The target is a transferrin-binding protein-like solute binding protein from Paracoccus.

Target sequence (residues cited without a prefix): MGLLEDWENAPYTTVSQMPQTGTATYRGVAMYGEGEVLSSAEMQANFANDSISGRLHNFQAQNGTPISGEVAIRNGVITGAEYSATLAGQLSAAGERASVSGTAYGDFSGRQAEIVDGSISAQVETSYGTEYVSGEMILKR

Starting antibody Fv (heavy chain H: and light chain L:, each numbered sequentially): VH: QVKLQQSGAEFVKAGASVKLSCKTSGYTTTNYKIHWVKQSPGQGLEWIGEINNEDDDANYNQKFKGKATLTVDKSSSTAYMHLNSLTSEDSAVYYCTSRQHRKFSWGQGTTVTVSS VL: DIELTQSPLSLPVSLGDQASISCTSSQSSVEDNFLSIQHWYLQKPGQSPKLLIYTNSRRASGVPDRFSGSGSGTDFTLKISRVEAADLGIYFCSQIYKRFPTFGGGTKLEIK

Co-folded model of the target and the binder:
């Protein structure tokens, strides 16, 4: 509720405003497609070495289908006030297994990098073939 | 509503320099990025670079390093692009664009015509 | 260095037709599973480009639902379910790879 509004009104973090030491944990939500699936999102940034990683978890299908498993956000690199990372994981829904791979890109927002966002591009492989999914996420510390 | 107003057309001789401007208004925050894009006749769009309006932090397409210099004047909310040593290959329409999260805006473009 | 190849370069249509425009990234099946994030723009004559689709499939504000984007990896498609006169112009795809935006060469949607 407030997170989306907070993000929309937050200025981008400048490079000079980015922390140079320490770590931060960001928690938020991700939406996939037109909202057919949601998840929780968590990321941890290490500003001393410009790394970022996390997970997408607690997937919720709008149609009520149970989804289990997680997708890791890994190999994330902070460059300036932006980041890129890869996605890798496994999900299961209604007895069907899905292998997930992909990319996330995003920006930090707020004068102290209080918010991080992400654009998600993912490939989902099942026994029925390959499906491509886009999403977006917003996280706050 | 975000608006980007670009400076008027430039008609210049080869070897000269030009400074294009992009005045912004309507942002709800104090910090956003301005991108510059070149559209040559018969060619598509080329990204020149970006600059953060708060602290003059510019990032360039390698092709345009040495050709273009991006600056901002925060007090007037105006971004600038300086193009040096102009040749006929620099004749193009130059756009400034901006993004604030889900909001995207383009300026109207500035035509630069370089004569021999 | 990423190149985007749009197909077709010119797409003549009748009003009311469905239209489909392809954009293929020169980024092959590169390891680390890079999947690009693409945008689509429409440029009408004498105007600046306007955003239609961002993040592969999401419509920009004010864009009608007859526009849809799909695909990922190297192959992306913009579809228009019922072409109207206001839809005519040049369509550009763009892709961000490692913070570097690249644009396709354009597809002209025009009346046959």
């Amino acid at each position: 509720m407030g997170l989306l509004e907070d993000w929309e009104n937050a200025p981008y973090t400048t490079v000079s405003q980015m922390p140079q030491t320490g770590t931060a944990t960001y928690r938020g939500v991700a939406m996939y497609g037109e909202g057919e699936v949601l998840s929780s999102a968590e990321m941890q940034a290490n500003f001393a070495n410009d790394s970022i990683s996390g997970r997408l978890h607690n997937f919720q299908a709008q149609n009520g289908t149970p989804i289990s498993g997680e997708v890791a956000i890994r190999n994330g690199v902070i460059t300036g006030a932006e980041y890129s990372a890869t996605l890798a994981g496994q999900l299961s829904a209604a007895g069907e297994r899905a292998s997930v791979s992909g990319t996330a890109y995003g920006d930090f927002s707020g004068r102290q990098a209080e918010i991080v966002d992400g654009s998600i591009s993912a490939q989902v492989e099942t026994s029925y073939g390959t499906e491509y999914v886009s999403g977006e996420m917003i996280l706050k510390r | 509503q975000v608006k980007l107003q670009q400076s008027g057309a430039e008609f210049v001789k080869a070897g000269a320099s030009v400074k294009l401007s992009c005045k912004t208004s309507g942002y709800t925050t104090t910090n956003y990025k301005i991108h510059w894009v070149k559209q040559s006749p018969g060619q598509g769009l080329e990204w020149i670079g970006e600059i953060n309006n708060e602290d003059d932090d510019a990032n360039y397409n390698q092709k345009f390093k040495g050709k273009a210099t991006l600056t901002v004047d925060k007090s007037s909310s105006t971004a600038y692009m300086h193009l040096n040593s102009l040749t006929s290959e620099d004749s193009a329409v130059y756009y400034c664009t901006s993004r604030q999260h889900r909001k995207f805006s383009w300026g109207q473009g500035t035509t630069v015509t370089v004569s021999s | 260095d990423i190149e985007l190849t749009q197909s077709p370069l010119s797409l003549p249509v009748s009003l009311g037709d469905q239209a489909s425009i392809s954009c293929t990234s020169s980024q092959s099946s590169v390891e680390d599973n890079f999947l690009s994030i693409q945008h689509w723009y429409l440029q009408k004559p004498g105007q600046s480009p306007k955003l239609l689709i961002y993040t592969n499939s999401r419509r920009a504000s004010g864009v009608p639902d007859r526009f849809s984007g799909s695909g990922s990896g190297t192959d992306f498609t913009l579809k228009i379910s019922r072409v109207e006169a206001a839809d005519l112009g040049i369509y550009f795809c763009s892709q961000i790879y490692k913070r570097f935006p690249t644009f396709g060469g354009g597809t002209k949607l025009e009346i046959k």

All structures and effects described here are computed predictions and may not reflect real binding.

## Variant 1

With H:N52S and L:I37L, predicted binding strength persists. The shorter serine only grazes T14, where asparagine packed, while leucine takes over isoleucine's packing against Y105 and S119, as suits a similarly sized hydrocarbon. The starting design remains the parent, the best so far.

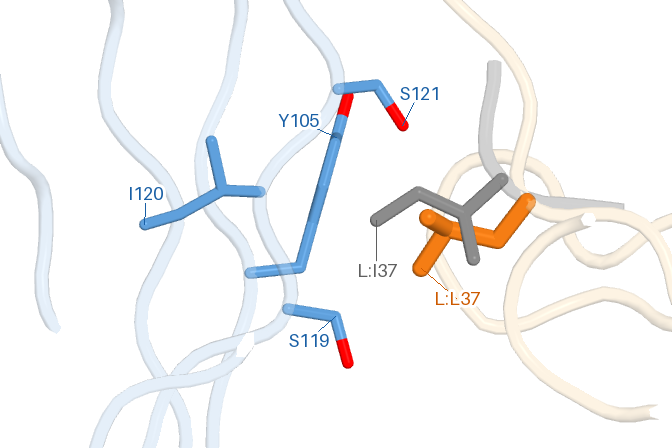
L:I37L near the target's Y105, S119 and S121, with the old side chain gray, the new one orange and target residues blue. These views use one predicted model apiece and draw its polar contacts as dashes; only those that persist from model to model count as bonds in the text.

## Variant 2

Together, H:H101K, L:L35F and L:I37Q are predicted to destabilize the complex. In the parent, H:H101 of CDR-H3 hydrogen-bonds to W7 and the A10 backbone, and L:L35 of CDR-L1 packs against G102 and S121–Q123. The variant cannot be placed reliably, so its contacts offer no explanation.

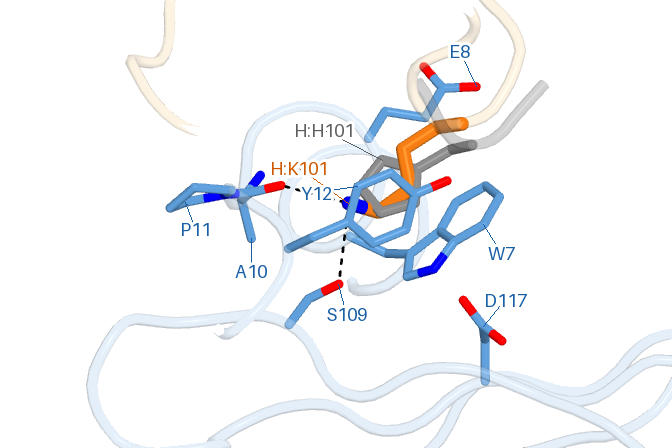
H:H101K with W7, A10, Y12 and S109.

## Variant 3

Combining H:D57S, H:H101N and L:R99N makes for a much worse predicted binder. The original side chains pack on V15, nestle among W7, E8 and Y12, and form a salt bridge with E82, respectively. Shortening them all may remove too much contact, but the new arrangement is uncertain.

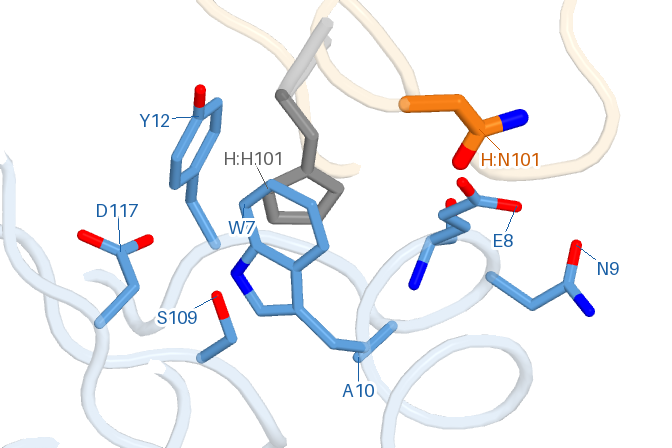
H:H101N near W7, E8 and Y12, with the variant laid onto the parent's pose.

## Variant 4

With H:R99Y and L:R99Y, the binder is expected to hold the target more loosely. H:R99 only brushes Y12, whereas L:R99 pairs with E82. Losing positive charge near this acidic surface could matter, though no dependable pose emerges.

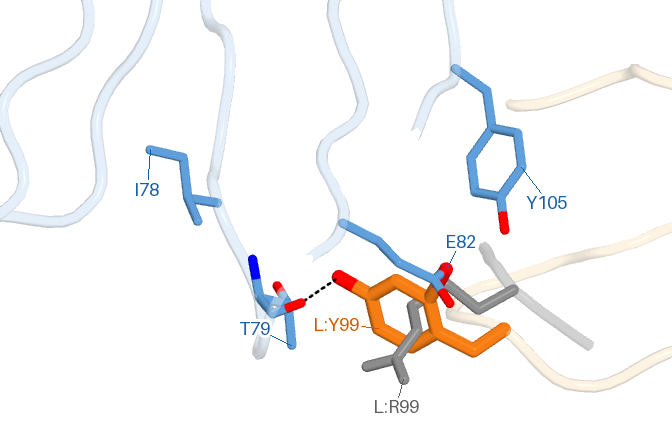
L:R99Y with T79, E82 and Y105.

## Variant 5

Once H:Y32W, H:R99Y and L:N56L are introduced, binding is expected to fall far below the parent's. Both heavy-chain residues originally just skim Y12, while L:N56 makes a side-chain hydrogen bond to S121 that leucine cannot offer. The placement is too uncertain to single out a cause.

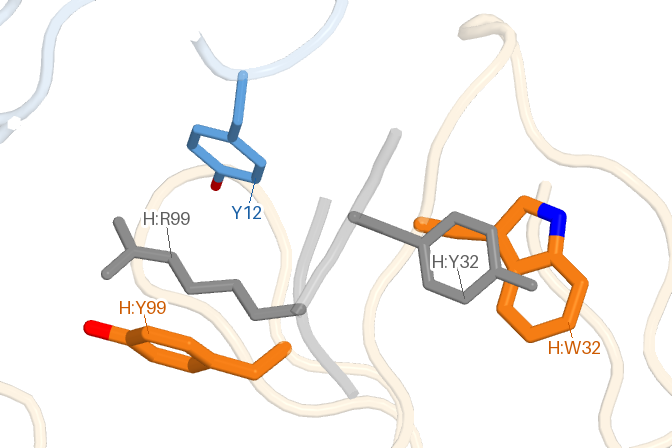
H:R99Y and H:Y32W beside Y12.

## Variant 6

For H:H101F with L:R99A, the prediction is a loss of affinity. Phenylalanine packs on W7, D117 and E136 but lacks histidine's hydrogen bonds to W7 and A10, suggesting that this site wants a donor as well as bulk. Alanine also gives up the E82 salt bridge, although H:R99 now forms one.

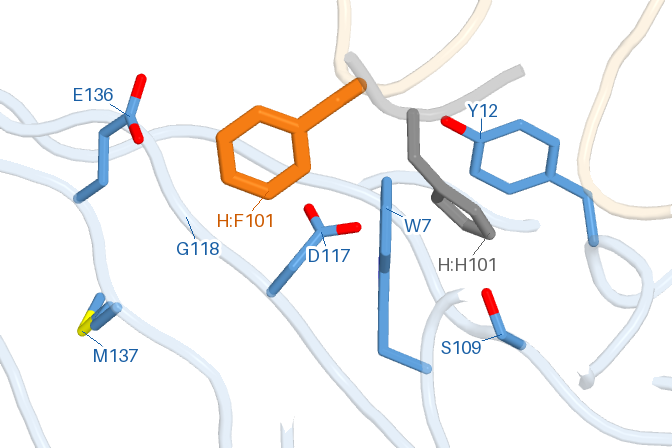
H:H101F among W7, Y12, D117 and E136.

## Variant 7

With H:N31G, H:H101K and L:R58A, predicted binding strength grows greatly. H:G31 bonds to the Y12 backbone through its own backbone, replacing asparagine's side-chain bond. H:K101 still packs on W7, E8 and Y12 and bonds to the A10 backbone, and it trades the hydrogen bonds to W7 for one to S109. A long, flexible chain with a positive tip plausibly suits this partly aromatic, partly acidic site.

L:A58 surrenders arginine's bond to the G33 backbone and salt bridge with E136, while H:N52 gains a bond to the Y12 backbone. H:H101K also appeared in the weaker variant 2, so the credit belongs to the combination. All three replacements carry forward into the new parent.

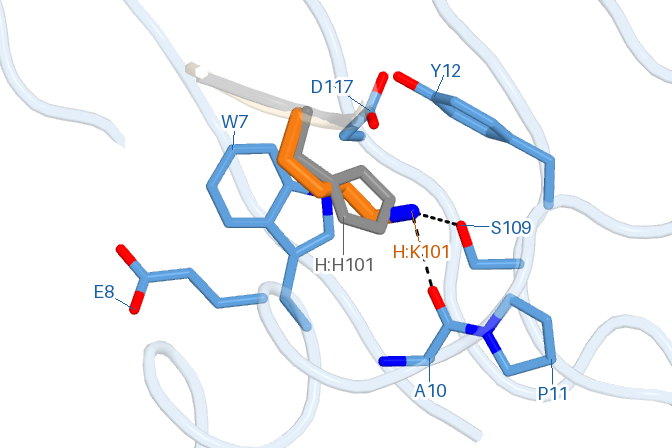
H:H101K with W7, E8, A10, Y12 and S109.

## Variant 8

L:I96Y with L:R99N is predicted to leave the complex about as stable as before. Tyrosine packs on Y105 as isoleucine did, while asparagine mostly loses arginine's packing on T79 and E82. L:R99 has no salt bridge in this parent, which may explain why it can be spared. The parent is kept.

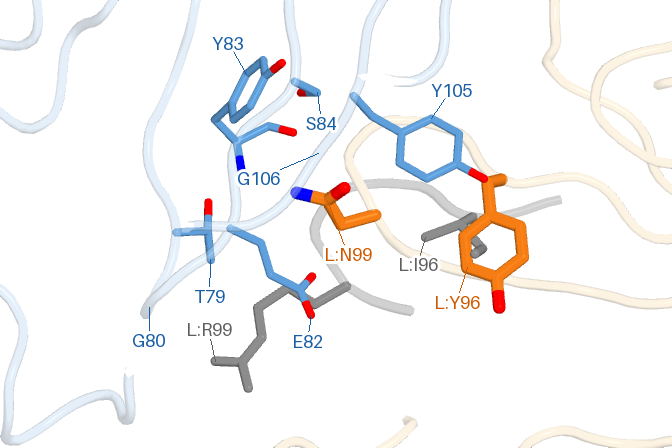
L:R99N and L:I96Y near T79, E82 and Y105.

## Variant 9

H:K101E with L:N56D makes for a far worse binder in the prediction. Glutamate puts negative charge where lysine packed against E8, and aspartate removes the donor group from the partner of S121. Repulsion is a reasonable guess, but there is no trustworthy pose to support it.

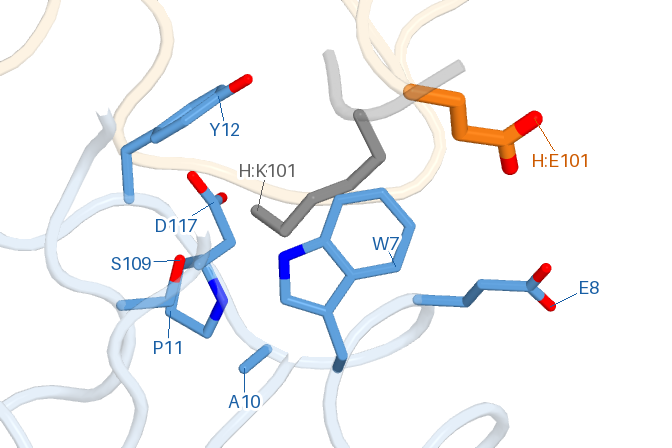
H:K101E near W7, E8, Y12 and D117.

## Variant 10

Carrying H:D55F and L:T55A, the binder is predicted to bind more loosely. Phenylalanine still packs on T14 but loses aspartate's hydrogen bond to the V15 backbone. Alanine scarcely reaches S119 and S121, where threonine packed. Either site may favor a small polar side chain.

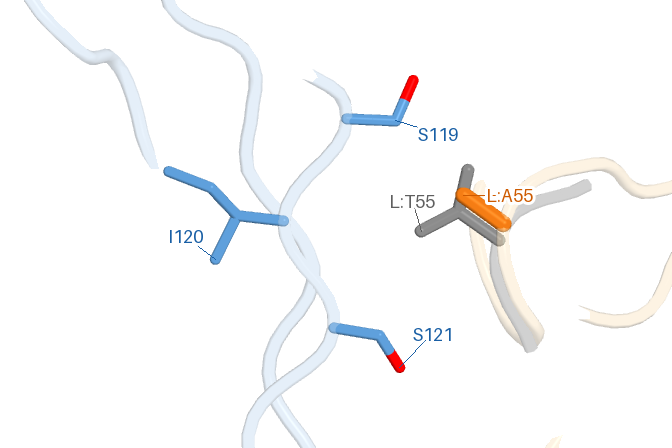
L:T55A beside S119, I120 and S121.

## Variant 11

After H:G31Q and H:R102F, binding is expected to decrease sharply. Glutamine reaches the Y12 backbone with its side chain, but H:N52 loses its contacts with Y12 and T14. Phenylalanine packs on W7, G118, S119 and E136, yet cannot reproduce arginine's salt bridge with E136. The extra packing apparently fails to repay the lost polar contacts.

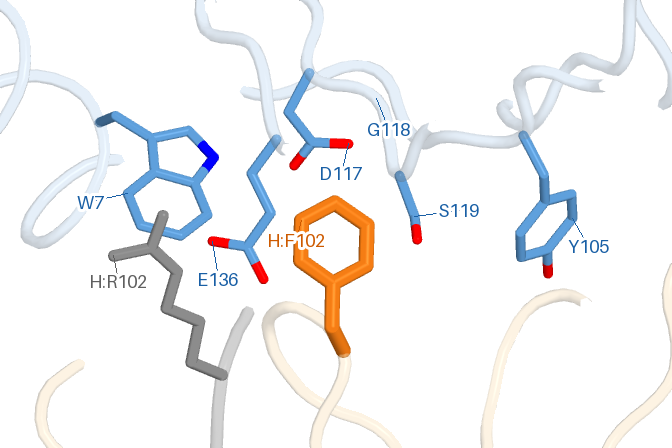
H:R102F near W7, S119 and E136, with the old binder laid onto the new pose.

## Variant 12

For L:L35F with L:A58L, the predicted outcome is a gain of affinity. L:F35 keeps the backbone bond to T103 and extends leucine's packing from G102 to S101 and Q123. L:L58 packs on G33 and S134, where alanine hardly reached the target. Glycine and serine leave room at the surface, which larger hydrophobic groups probably fill.

Nearby, L:T55 gains a hydrogen bond to S119. Neither replacement is tested alone, and L:L35F was also part of variant 2. Both carry forward into the new parent.

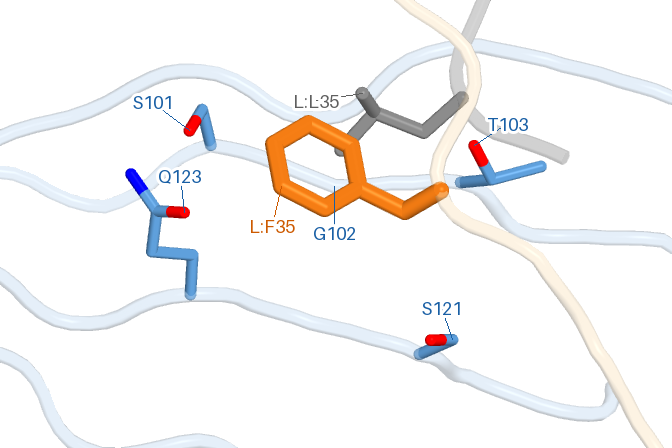
L:L35F against S101, G102, T103 and Q123.

## Variant 13

With H:Q100K, L:F34Y and L:I37R, predicted binding strength shrinks. Tyrosine adds a hydrogen bond and packing at Q123, but lysine exchanges glutamine's bond to the E8 backbone for packing on Y12. Arginine keeps isoleucine's contact with Y105 and loses that with S121. Neither new charge finds a salt bridge, which may contribute.

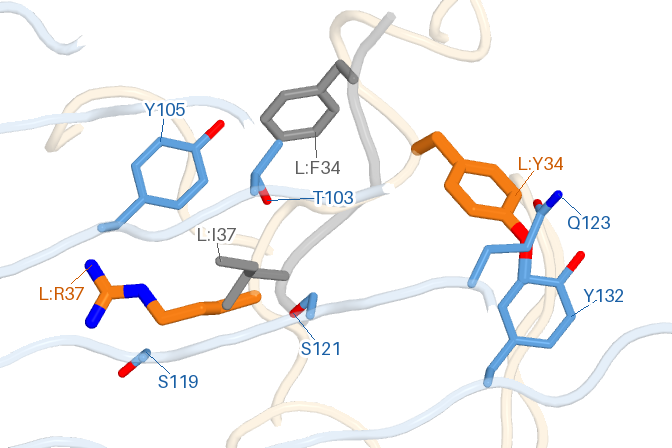
L:I37R and L:F34Y near Y105, S121 and Q123.

## Variant 14

H:T29N, H:Q100K and L:I37R are predicted to destabilize the complex severely. The lysine and arginine behave as in variant 13. H:N29 abandons threonine's packing on N9, and the bonds from H:T30 to R111 and H:N52 to Y12 disappear, suggesting that the grip of CDR-H1 and CDR-H2 is disturbed.

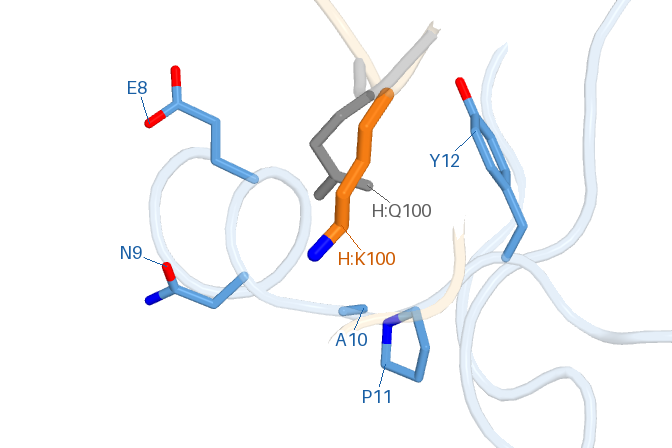
H:Q100K beside E8, N9 and Y12.

## Variant 15

H:K33R, H:N52L and L:Y97R make for a much poorer predicted binder. H:R33 preserves lysine's salt bridges with E82 and D107, and L:97 makes no lasting contact either way. Leucine packs on T14 but cannot bond to the Y12 backbone. L:I37 and L:T55 also lose contacts, though these changes only partly explain so large a drop.

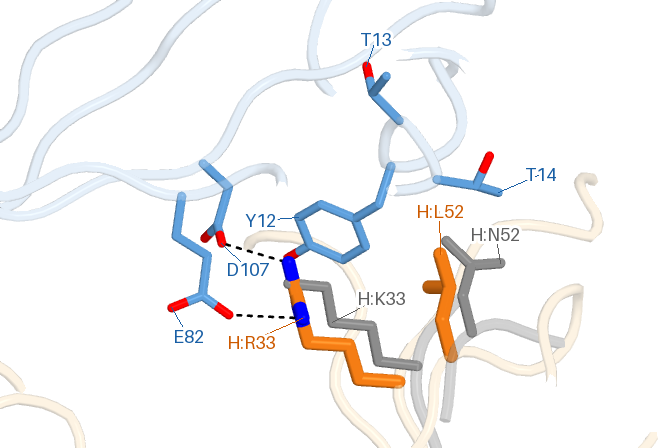
H:K33R and H:N52L with Y12, T14, E82 and D107.

## Variant 16

With L:T55A, L:N56Y and L:R59V, the modelled binder holds the target less tightly. Alanine keeps the backbone bond to S134 but loses threonine's contacts with S119. Tyrosine packs on S121 without asparagine's hydrogen bond, and valine forfeits the E34 salt bridge. CDR-L2 appears to depend on its polar contacts.

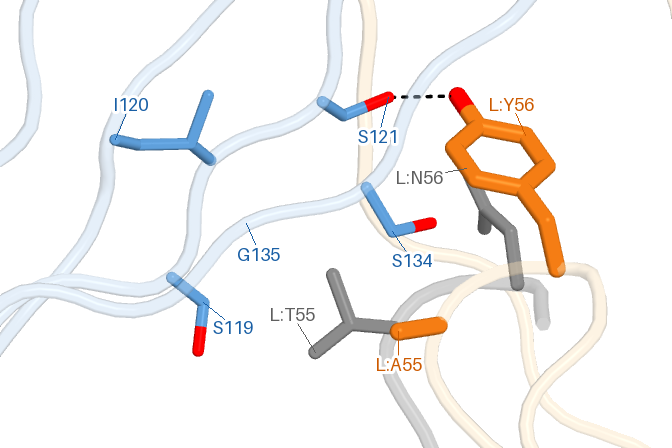
L:T55A and L:N56Y near S119, S121 and S134.

## Variant 17

Given H:T29N and L:I37R, binding is expected to drop well below the parent's. Asparagine swaps packing on N9 for a bond to its backbone and contact with P11. Arginine only grazes Y105 and S119, and L:F35 loses its backbone bond to T103. The large loss in variant 14 therefore recurs without H:Q100K, and L:I37R accompanies a loss wherever it is tried, though never alone.

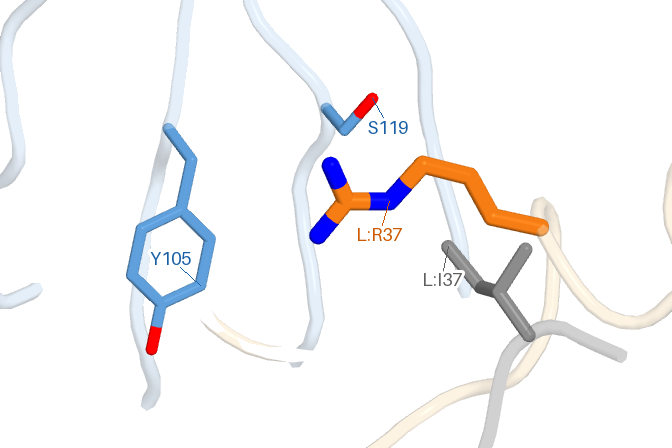
L:I37R near Y105 and S119, with the old binder laid onto the new pose.

## The resulting design

Variant 12 is the best overall, predicted to bind far better than the start. Its net replacements are H:N31G, H:H101K, L:L35F and L:R58L.

Final sequence: VH: QVKLQQSGAEFVKAGASVKLSCKTSGYTTTGYKIHWVKQSPGQGLEWIGEINNEDDDANYNQKFKGKATLTVDKSSSTAYMHLNSLTSEDSAVYYCTSRQKRKFSWGQGTTVTVSS VL: DIELTQSPLSLPVSLGDQASISCTSSQSSVEDNFFSIQHWYLQKPGQSPKLLIYTNSLRASGVPDRFSGSGSGTDFTLKISRVEAADLGIYFCSQIYKRFPTFGGGTKLEIK

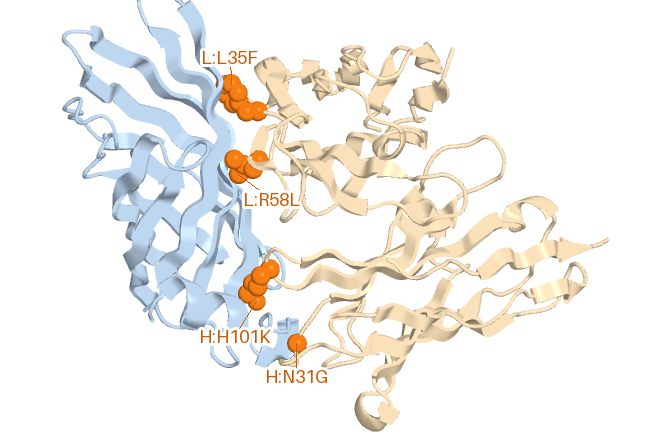
The whole final complex, with the target pale blue, the binder pale orange and side chains that differ from the start as orange spheres.

## What the target wants

On the heavy chain, the predictions favor hydrogen bonds to the target's backbone from E8 to Y12, supplied by H:G31, H:N52, H:Q100 and H:K101, with H:D55 bonding to T14. They also favor positive charges with acidic partners: H:K33 and H:R99 at E82 and D107, and H:R102 at E136.

On the light chain, they favor hydrophobic packing by L:F35 over G102, L:I37 against Y105 and L:L58 near G33. Polar L:T55, L:N56 and L:S57 meet the serines S119, S121 and S134, and L:R59 pairs with E34.

The predictions disfavor acid at H:101, arginine at L:37, asparagine at H:29, and exchanging these hydrogen bonds or salt bridges for bulk alone. Every variant combines replacements, so each single-position preference remains an inference.